# Editing a minibinder against NrdI

The binder covers a stretch of the NrdI surface made of the C-terminal helix, the strand that follows it, and neighbouring loops and helix ends. It is a 63-residue minibinder that lays its second helix across this patch and pairs its second strand with the target's strand. Every structure and binding outcome described here is computed, and none is measured.

Target sequence: MMILYETMTGNVKRFLAKTGLDHQPISSVDQVNEPYVLVTNTIGFGDAPDHVKDFLARNGQYLIAVAASGNRNWGRNFARAADVVANMYHVPVLYKFELGGTEKDVIEFRERVKALAERSDKVKVLY

Starting binder sequence: DLDRLFASLLRRFLAANDDDDPDSFDSQLTTAAIRRMFEFLYRRGEVPKKLQKNEDGEVEFVF

Predicted complex (target, then binder):
């Protein structure tokens, strides 16, 4: 499962490094031609960064799920970037975590990525 | 039109498999996988008639 990310202060990058899953920044990819998971930071009042929105305008057709980092000091706006993206592109929120995430967050995220890949492999087309 | 066609296909599929909890996280992942494939087919002009589950538990788009 392709994992693409955006980070401002490095929290998302540190989280993904702990998962041991292959991942790339959205800045390294112009066009995506396969299903992918997006992991984004949350900015301002619970929004996705403009760079993420621009990337999704070009590549939203392959987005399958979204996760976000946030700060619990924002209350109901915690990791809300995931909700913004999920609603706009009709995909599930895979996970929300605080800052660089805990060990529990890493384990759960890995399990959810694996489950998503397995569900995708079980969808077939009969002509 | 895409959203309406997908909702119709999914509703009939879920009715045929009414033992599943549609709000569970596993059901949400399954729906995401189904929707992604449907959008891919729809954009190519390929409109399936139904969804079904085979004996191996795989979800199939049928034309």
């Amino acid at each position: 499962m392709m994992i693409l990310y955006e980070t401002m202060t490095g929290n998302v990058k540190r989280f993904l490094a702990k998962t041991g899953l292959d991942h790339q920044p959205i800045s390294s990819v112009d066009q995506v031609n396969e299903p992918y998971v997006l992991v984004t930071n949350t900015i301002g009042f619970g929004d996705a960064p403009d760079h993420v929105k621009d990337f999704l305008a070009r590549n939203g057709q392959y987005l399958i799920a979204v996760a976000a980092s946030g700060n619990r000091n924002w209350g109901r706006n915690f990791a809300r970037a995931a909700d913004v993206v999920a609603n706009m592109y009709h995909v599930p929120v895979l996970y929300k975590f605080e800052l660089g995430g805990t060990e529990k967050d890493v384990i759960e995220f890995r399990e959810r990525v694996k489950a998503l890949a397995e569900r995708s492999d079980k969808v077939k087309v009969l002509y | 039109d895409l959203d309406r066609l997908f909702a119709s296909l999914l509703r009939r599929f879920l009715a045929a498999n009414d033992d599943d909890d549609p709000d569970s996280f596993d059901s949400q992942l399954t729906t995401a996988a189904i929707r992604r494939m449907f959008e891919f087919l729809y954009r190519r002009g390929e409109v399936p008639k139904k969804l079904q589950k085979n004996e191996d538990g795989e979800v199939e788009f049928v034309f």

Each trial edits the working design, the best one so far, and is compared with it.

## Trial 1: Glu58→Leu and Phe63→Tyr

With Glu58→Leu and Phe63→Tyr tried together, binding to the target drops sharply, per model. In the working design, binder Glu58 lies in the second strand against target Lys124. The binder's last residue, Phe63, touches target Val125 and Tyr127 and shares a backbone hydrogen bond with Leu126.

The variant has no reliable placement, so its contacts are unknown. Losing a charge beside a lysine or adding a hydroxyl beside a valine could each disturb the strand pairing, but the effects cannot be separated. The starting sequence remains the working design.

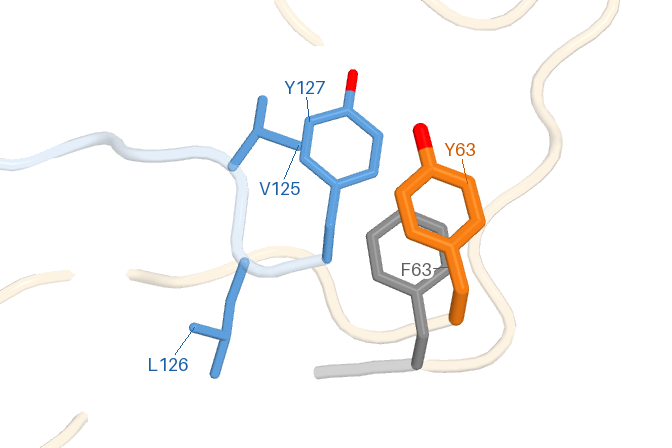
Binder Phe63→Tyr, with the old side chain in gray, the new one in orange, and target Val125, Leu126 and Tyr127 in blue. Throughout, dashed lines are the polar contacts of just the one model drawn; the discussion ignores those that don't recur across predictions.

## Trial 2: Leu2→Phe and Asp3→Asn

Once Leu2→Phe and Asp3→Asn are in the sequence, predicted affinity is higher. Both sit in the binder's first helix, where Leu2 has no lasting target contact and Asp3 only grazes target His90. Afterwards, Phe2 rests on target Gln61 and Asn3 on target Tyr89.

Binder Phe6 and Ala7 also reach target His90, while binder Phe25 trades target Leu94 for Ala115. Binder Ala33 and Arg35 lose target Ser120 and His90, respectively. A larger ring and a neutral amide plausibly help the first helix join the interface, though this trial cannot divide the credit. Both edits are carried forward.

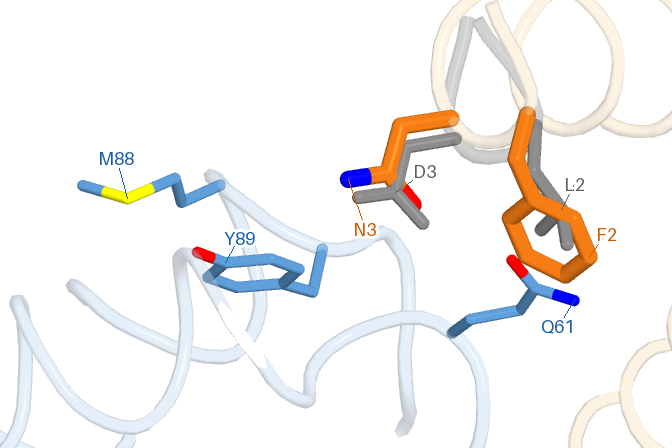
Binder Leu2→Phe and Asp3→Asn near target Gln61, Met88 and Tyr89, with the old binder laid onto the new pose.

## Trial 3: Phe25→Trp and Asp26→Asn

Should Phe25→Trp and Asp26→Asn be made, recognition of the target is predicted to deteriorate greatly. These second-helix residues face the target's C-terminal helix: Phe25 lies against target Arg112 and Ala115, and Asp26 forms a salt bridge with target Arg119.

No dependable complex emerges for the variant. Asparagine lacks the charge for that bridge, and tryptophan may be too bulky, so either could be responsible. Neither edit is kept.

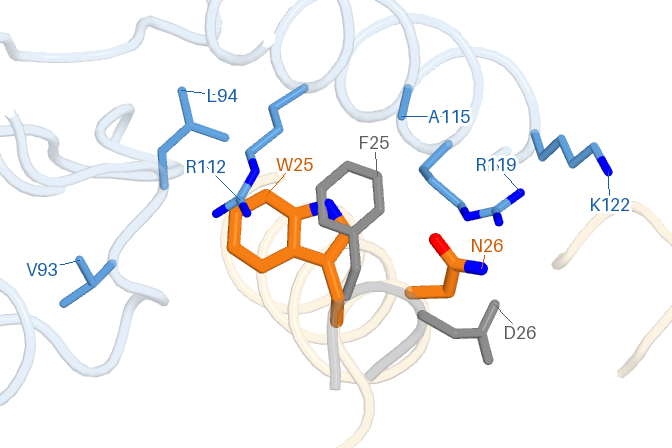
Binder Phe25→Trp and Asp26→Asn, with target residues including Leu94, Arg112, Ala115 and Arg119.

## Trial 4: Leu41→Tyr

With Leu41→Tyr tried, binding to the target rises, per model. Binder Leu41, late in the second helix, touches target Val125, and tyrosine keeps that partner while binder Met37 loses it.

The broad ring may cover the nonpolar valine more fully, but no new partner appears, and the contacts do not clearly explain the gain. Tyr41 joins the working design.

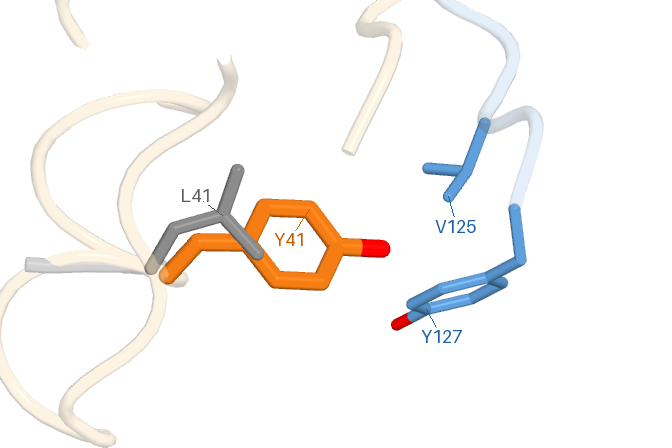
Binder Leu41→Tyr beside target Val125 and Tyr127.

## Trial 5: Arg36→Ser

Once Arg36→Ser is in the sequence, computed affinity is much lower. In the working design, binder Arg36 extends from the second helix to lie against target Pro35, Ile64 and Ser120. The serine variant cannot be placed with confidence.

Arginine has a long hydrocarbon stem as well as a charge, and serine probably lacks the reach to cover this largely nonpolar patch. Arg36 stays.

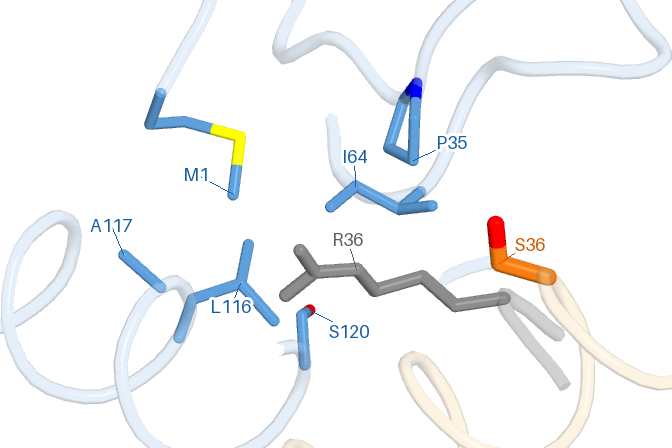
Binder Arg36→Ser, with target residues including Met1, Pro35, Ile64 and Ser120.

## Trial 6: Glu60→Ala

Should Glu60→Ala be made, modelled recognition of the target deteriorates steeply. Binder Glu60, in the second strand, rests on target Leu126. Alanine keeps that contact and adds target Lys124. Binder Val62 also meets target Leu126, and binder Asp26 gains a backbone hydrogen bond to target Arg119.

These added contacts do not explain the loss. Alanine's weak preference for strands, or the removal of a negative charge near target lysines, might contribute. The edit is dropped.

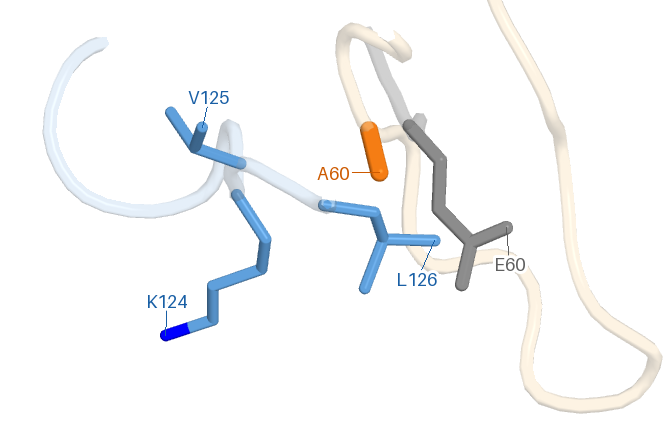
Binder Glu60→Ala opposite target Lys124, Val125 and Leu126.

## Trial 7: Leu29→Val and Val47→Glu

With Leu29→Val and Val47→Glu tried together, predicted binding drops heavily. Binder Leu29, in the second helix, nestles among target Ala115, Leu116 and Arg119. Binder Val47 is in a loop and makes no consistent target contact.

The variant's position on the target is uncertain. Valine is shorter than leucine and less suited to a helix, but the new loop charge could also unsettle the binder. Both edits are set aside.

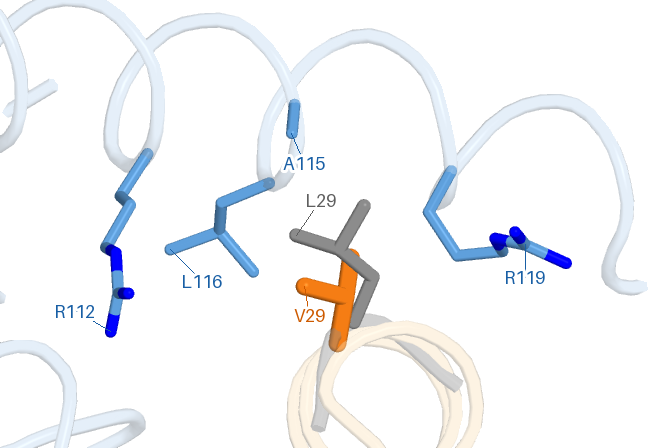
Binder Leu29→Val facing target Arg112, Ala115, Leu116 and Arg119.

## Trial 8: Leu29→Ala

Once Leu29→Ala is in the sequence, expected affinity is far lower. This edit alone trims the binder side chain that meets target Ala115, Leu116 and Arg119, and no trustworthy bound arrangement results.

Alanine suits helices well, so lost nonpolar bulk is a likelier cause than a weakened helix. That reading also fits the valine variant in trial 7. The working design keeps Leu29.

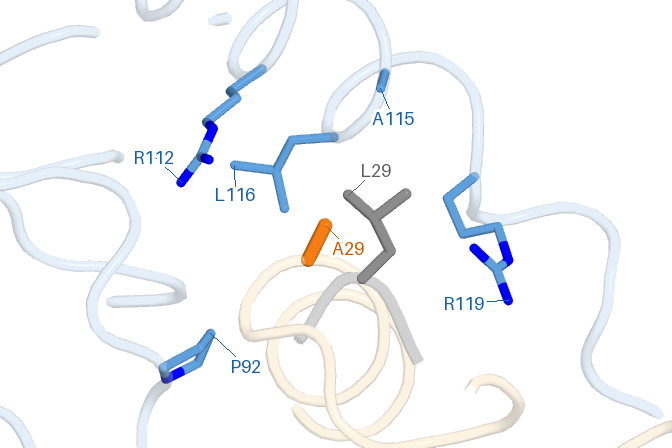
Binder Leu29→Ala laid onto the earlier design's pose, near target Pro92, Arg112, Ala115, Leu116 and Arg119.

## Trial 9: Glu39→Thr and Arg43→Ile

Should Glu39→Thr and Arg43→Ile be made, recognition is expected to deteriorate severely. In the working design, both second-helix residues hydrogen-bond to target Tyr62, and Glu39 also lies against that tyrosine and target Gln61.

The variant yields no clear binding geometry. Isoleucine's side chain cannot hydrogen-bond, threonine has less reach than glutamate, and both branch close to the backbone, which can strain a helix. Neither can be singled out, and neither is kept.

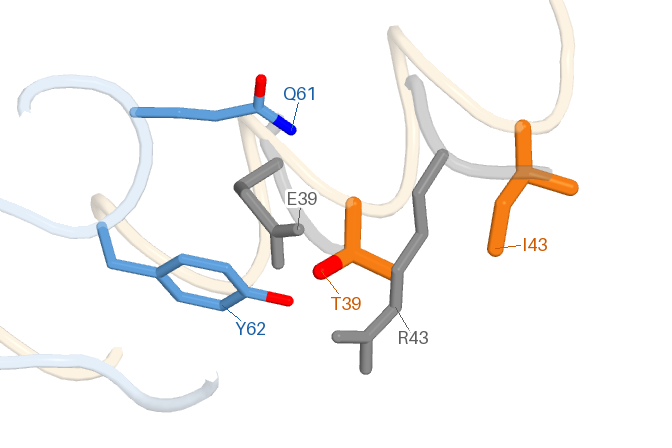
Binder Glu39→Thr and Arg43→Ile laid onto the earlier design's pose, beside target Gln61 and Tyr62.

## Trial 10: Arg35→Ile

With Arg35→Ile tried, binding drops sharply, per model. From the second helix, binder Arg35 hydrogen-bonds to the backbone of target Gly60, Leu63 and Tyr89, and leans on target Tyr89 and Val91. The isoleucine variant has no credible placement.

Arginine's tip is well suited to donating hydrogen bonds to exposed carbonyls near helix ends. A short nonpolar side chain cannot do this, which probably accounts for the loss. Arg35 is retained.

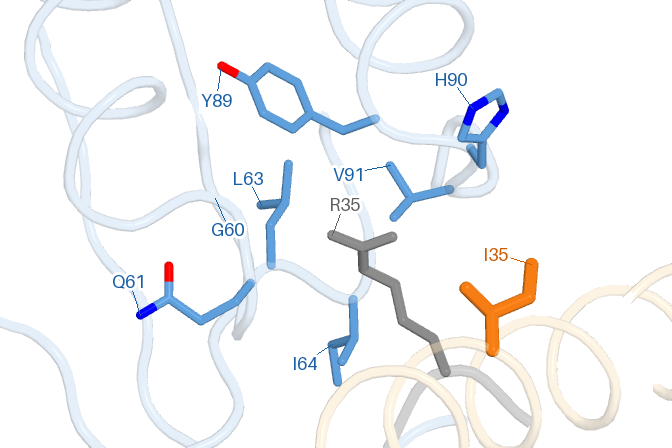
Binder Arg35→Ile, with target residues including Gly60, Leu63, Tyr89 and Val91.

## Trial 11: Phe2→Leu

Once Phe2→Leu is in the sequence, predicted affinity is lower. The edit restores the starting residue in the binder's first helix while keeping Asn3. Leucine touches target Gln61 as phenylalanine does, but binder Asn3 loses target Tyr89, binder Phe25 loses target Ala115, and binder Glu39 loses its hydrogen bond to target Tyr62.

Binder Asp26, Ala32 and Ala33 gain contacts with the target's C-terminal helix, apparently without compensating. The reversal suggests that the ring itself helps, perhaps through how it seats the first helix. Phe2 stays.

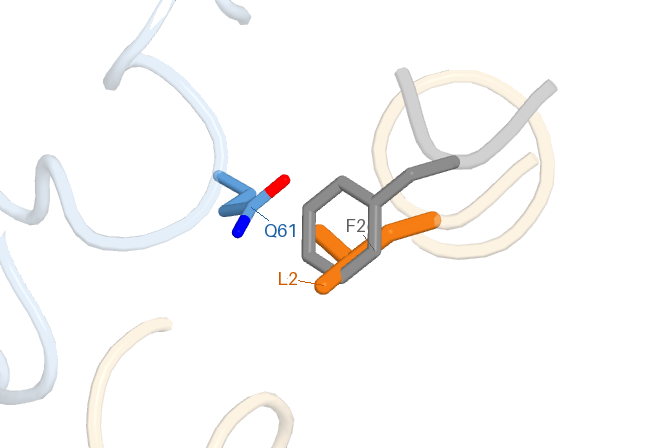
Binder Phe2→Leu next to target Gln61.

## Trial 12: Glu39→Ile

Should Glu39→Ile be made, modelled recognition of the target improves. Binder Glu39 touches target Gln61 and Tyr62 and hydrogen-bonds to the latter. Isoleucine gives up that bond and sits against target Pro35 and Tyr62.

Along the same helix, binder Ala32, Ala33 and Arg35 gain target Leu116, Ser120 and Ile64, respectively. Binder Asn3, Phe25 and Glu58 lose target Tyr89, Ala115 and Lys124. Nonpolar contact with the proline and tyrosine rings seems worth more than the hydrogen bond, so branching at position 39 is unlikely by itself to explain trial 9. Ile39 is carried forward.

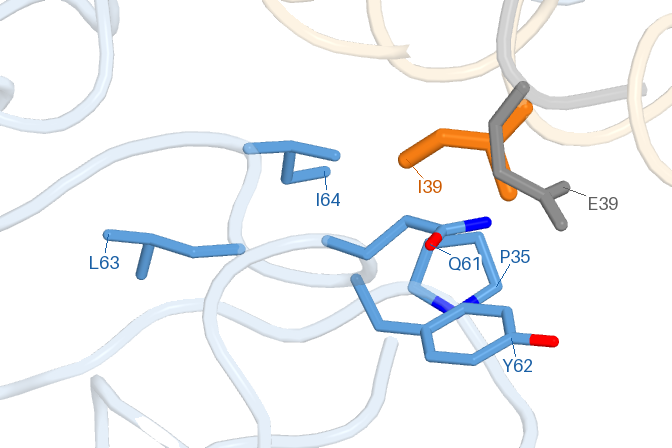
Binder Glu39→Ile among target Pro35, Gln61, Tyr62, Leu63 and Ile64.

## Trial 13: Arg36→Trp and Val62→Leu

With Arg36→Trp and Val62→Leu tried together, computed binding drops steeply. Binder Arg36 now contacts target Met1, Pro35 and Ile64, while binder Val62, in the second strand, only brushes target Leu126.

The variant's contacts cannot be read reliably. A rigid indole may not fit where flexible arginine does, although the strand edit could contribute too. The working design is unchanged.

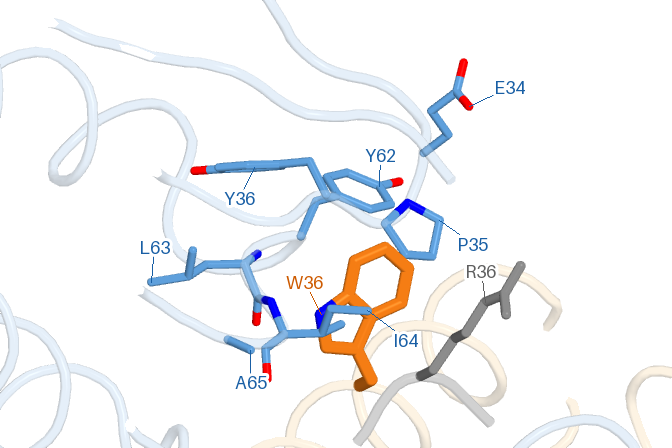
Binder Arg36→Trp laid onto the earlier design's pose, with target residues including Glu34, Pro35, Tyr62 and Ile64.

## Trial 14: Arg36→Ser

Once Arg36→Ser is in the sequence, this time alongside Ile39, predicted affinity is much lower. Where binder Arg36 lies against target Met1, Pro35 and Ile64, serine only skims the last two. Binder Val59 also loses target Val123, while binder Ile39 and Glu58 pick up target Gln61 and Lys124.

The thinner contact at position 36 supports the inference from trial 5 that serine is too short. The edit is discarded.

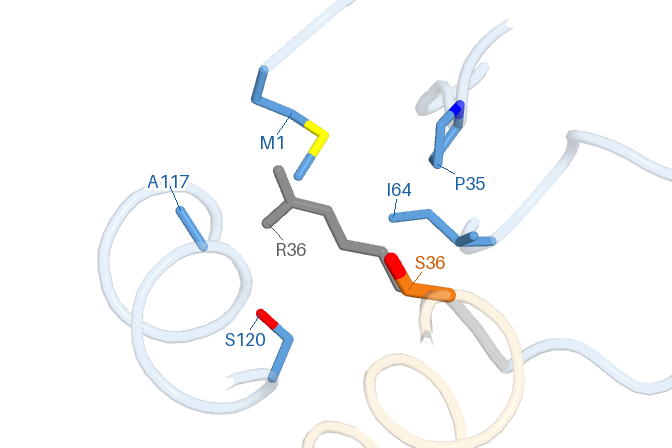
Binder Arg36→Ser near target Met1, Pro35, Ile64, Ala117 and Ser120.

## Trial 15: Phe63→Trp

Should Phe63→Trp be made, recognition is predicted to deteriorate greatly. The binder's terminal residue still touches target Val125 and Tyr127, but its backbone hydrogen bond with target Leu126 disappears. Binder Arg36 and Met37 lose target Met1 and Ser120, while binder Gln28 gains a hydrogen bond to the backbone of target Val93 and binder Arg35 gains side-chain packing against target Leu63.

The larger ring may pull the end of the strand out of line. A tight size limit would also fit tyrosine in trial 1. Phe63 stays.

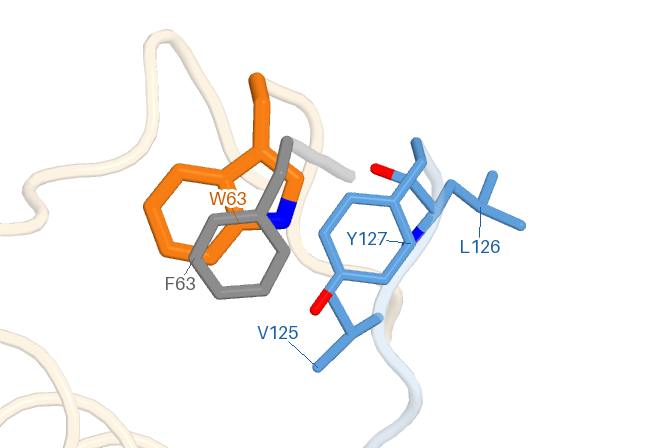
Binder Phe63→Trp beside target Val125, Leu126 and Tyr127.

## Trial 16: Arg36→Ser and Ile39→Arg

With Arg36→Ser and Ile39→Arg tried together, binding drops heavily, per model. In the working design, binder Arg36 covers target Met1, Pro35 and Ile64, and binder Ile39 covers target Pro35 and Tyr62. The variant finds no well-defined position.

An arginine one helical turn along does not make up for the one removed. Because Arg36→Ser is costly alone, the separate effect of Ile39→Arg is unknown. Neither edit is kept.

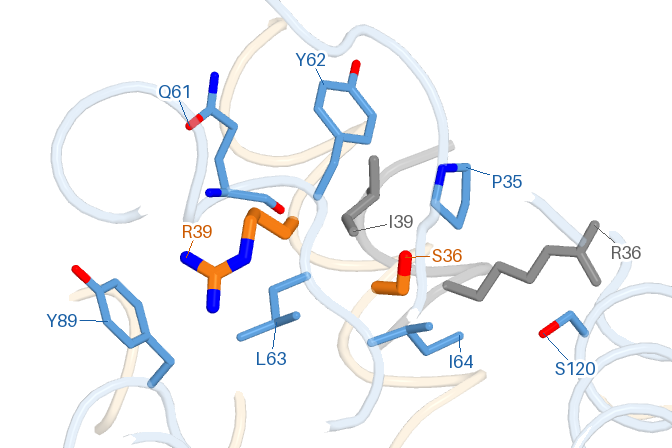
Binder Arg36→Ser and Ile39→Arg, with target residues including Pro35, Gln61, Tyr62 and Ile64.

## The final design

The best design comes from trial 12 and carries Leu2→Phe, Asp3→Asn, Glu39→Ile and Leu41→Tyr. Its predicted binding is far better than that of the starting binder, and its interface is modelled with confidence.

Final binder sequence: DFNRLFASLLRRFLAANDDDDPDSFDSQLTTAAIRRMFIFYYRRGEVPKKLQKNEDGEVEFVF

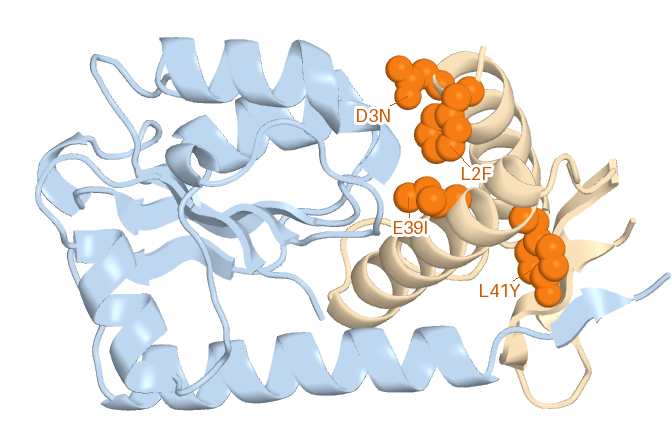
The whole final complex, with the target in pale blue, the binder in pale orange, and side chains that differ from the start as orange spheres.

## What NrdI wants from a binder

The predictions favor an interface carried by the binder's second helix. They call for a leucine-sized nonpolar side chain at position 29 against target Ala115 and Leu116, arginine at 35 to bond with the target backbone, and long, flexible arginine at 36 across target Pro35 and Ile64. They also prefer isoleucine at binder position 39 against target Pro35 and Tyr62, tyrosine at 41 over target Val125, and phenylalanine at 2, in the first helix, beside target Gln61.

Along the target's terminal strand, they favor backbone pairing through binder Val59, Phe61 and Phe63, with glutamate retained at 60. Binder Phe25, Asp26 and Arg43 also look worth keeping, though the evidence comes only from paired edits.

The predictions argue against shortening binder residues 29, 36 or 60, replacing Arg35 with a short nonpolar side chain, or enlarging the ring at 63.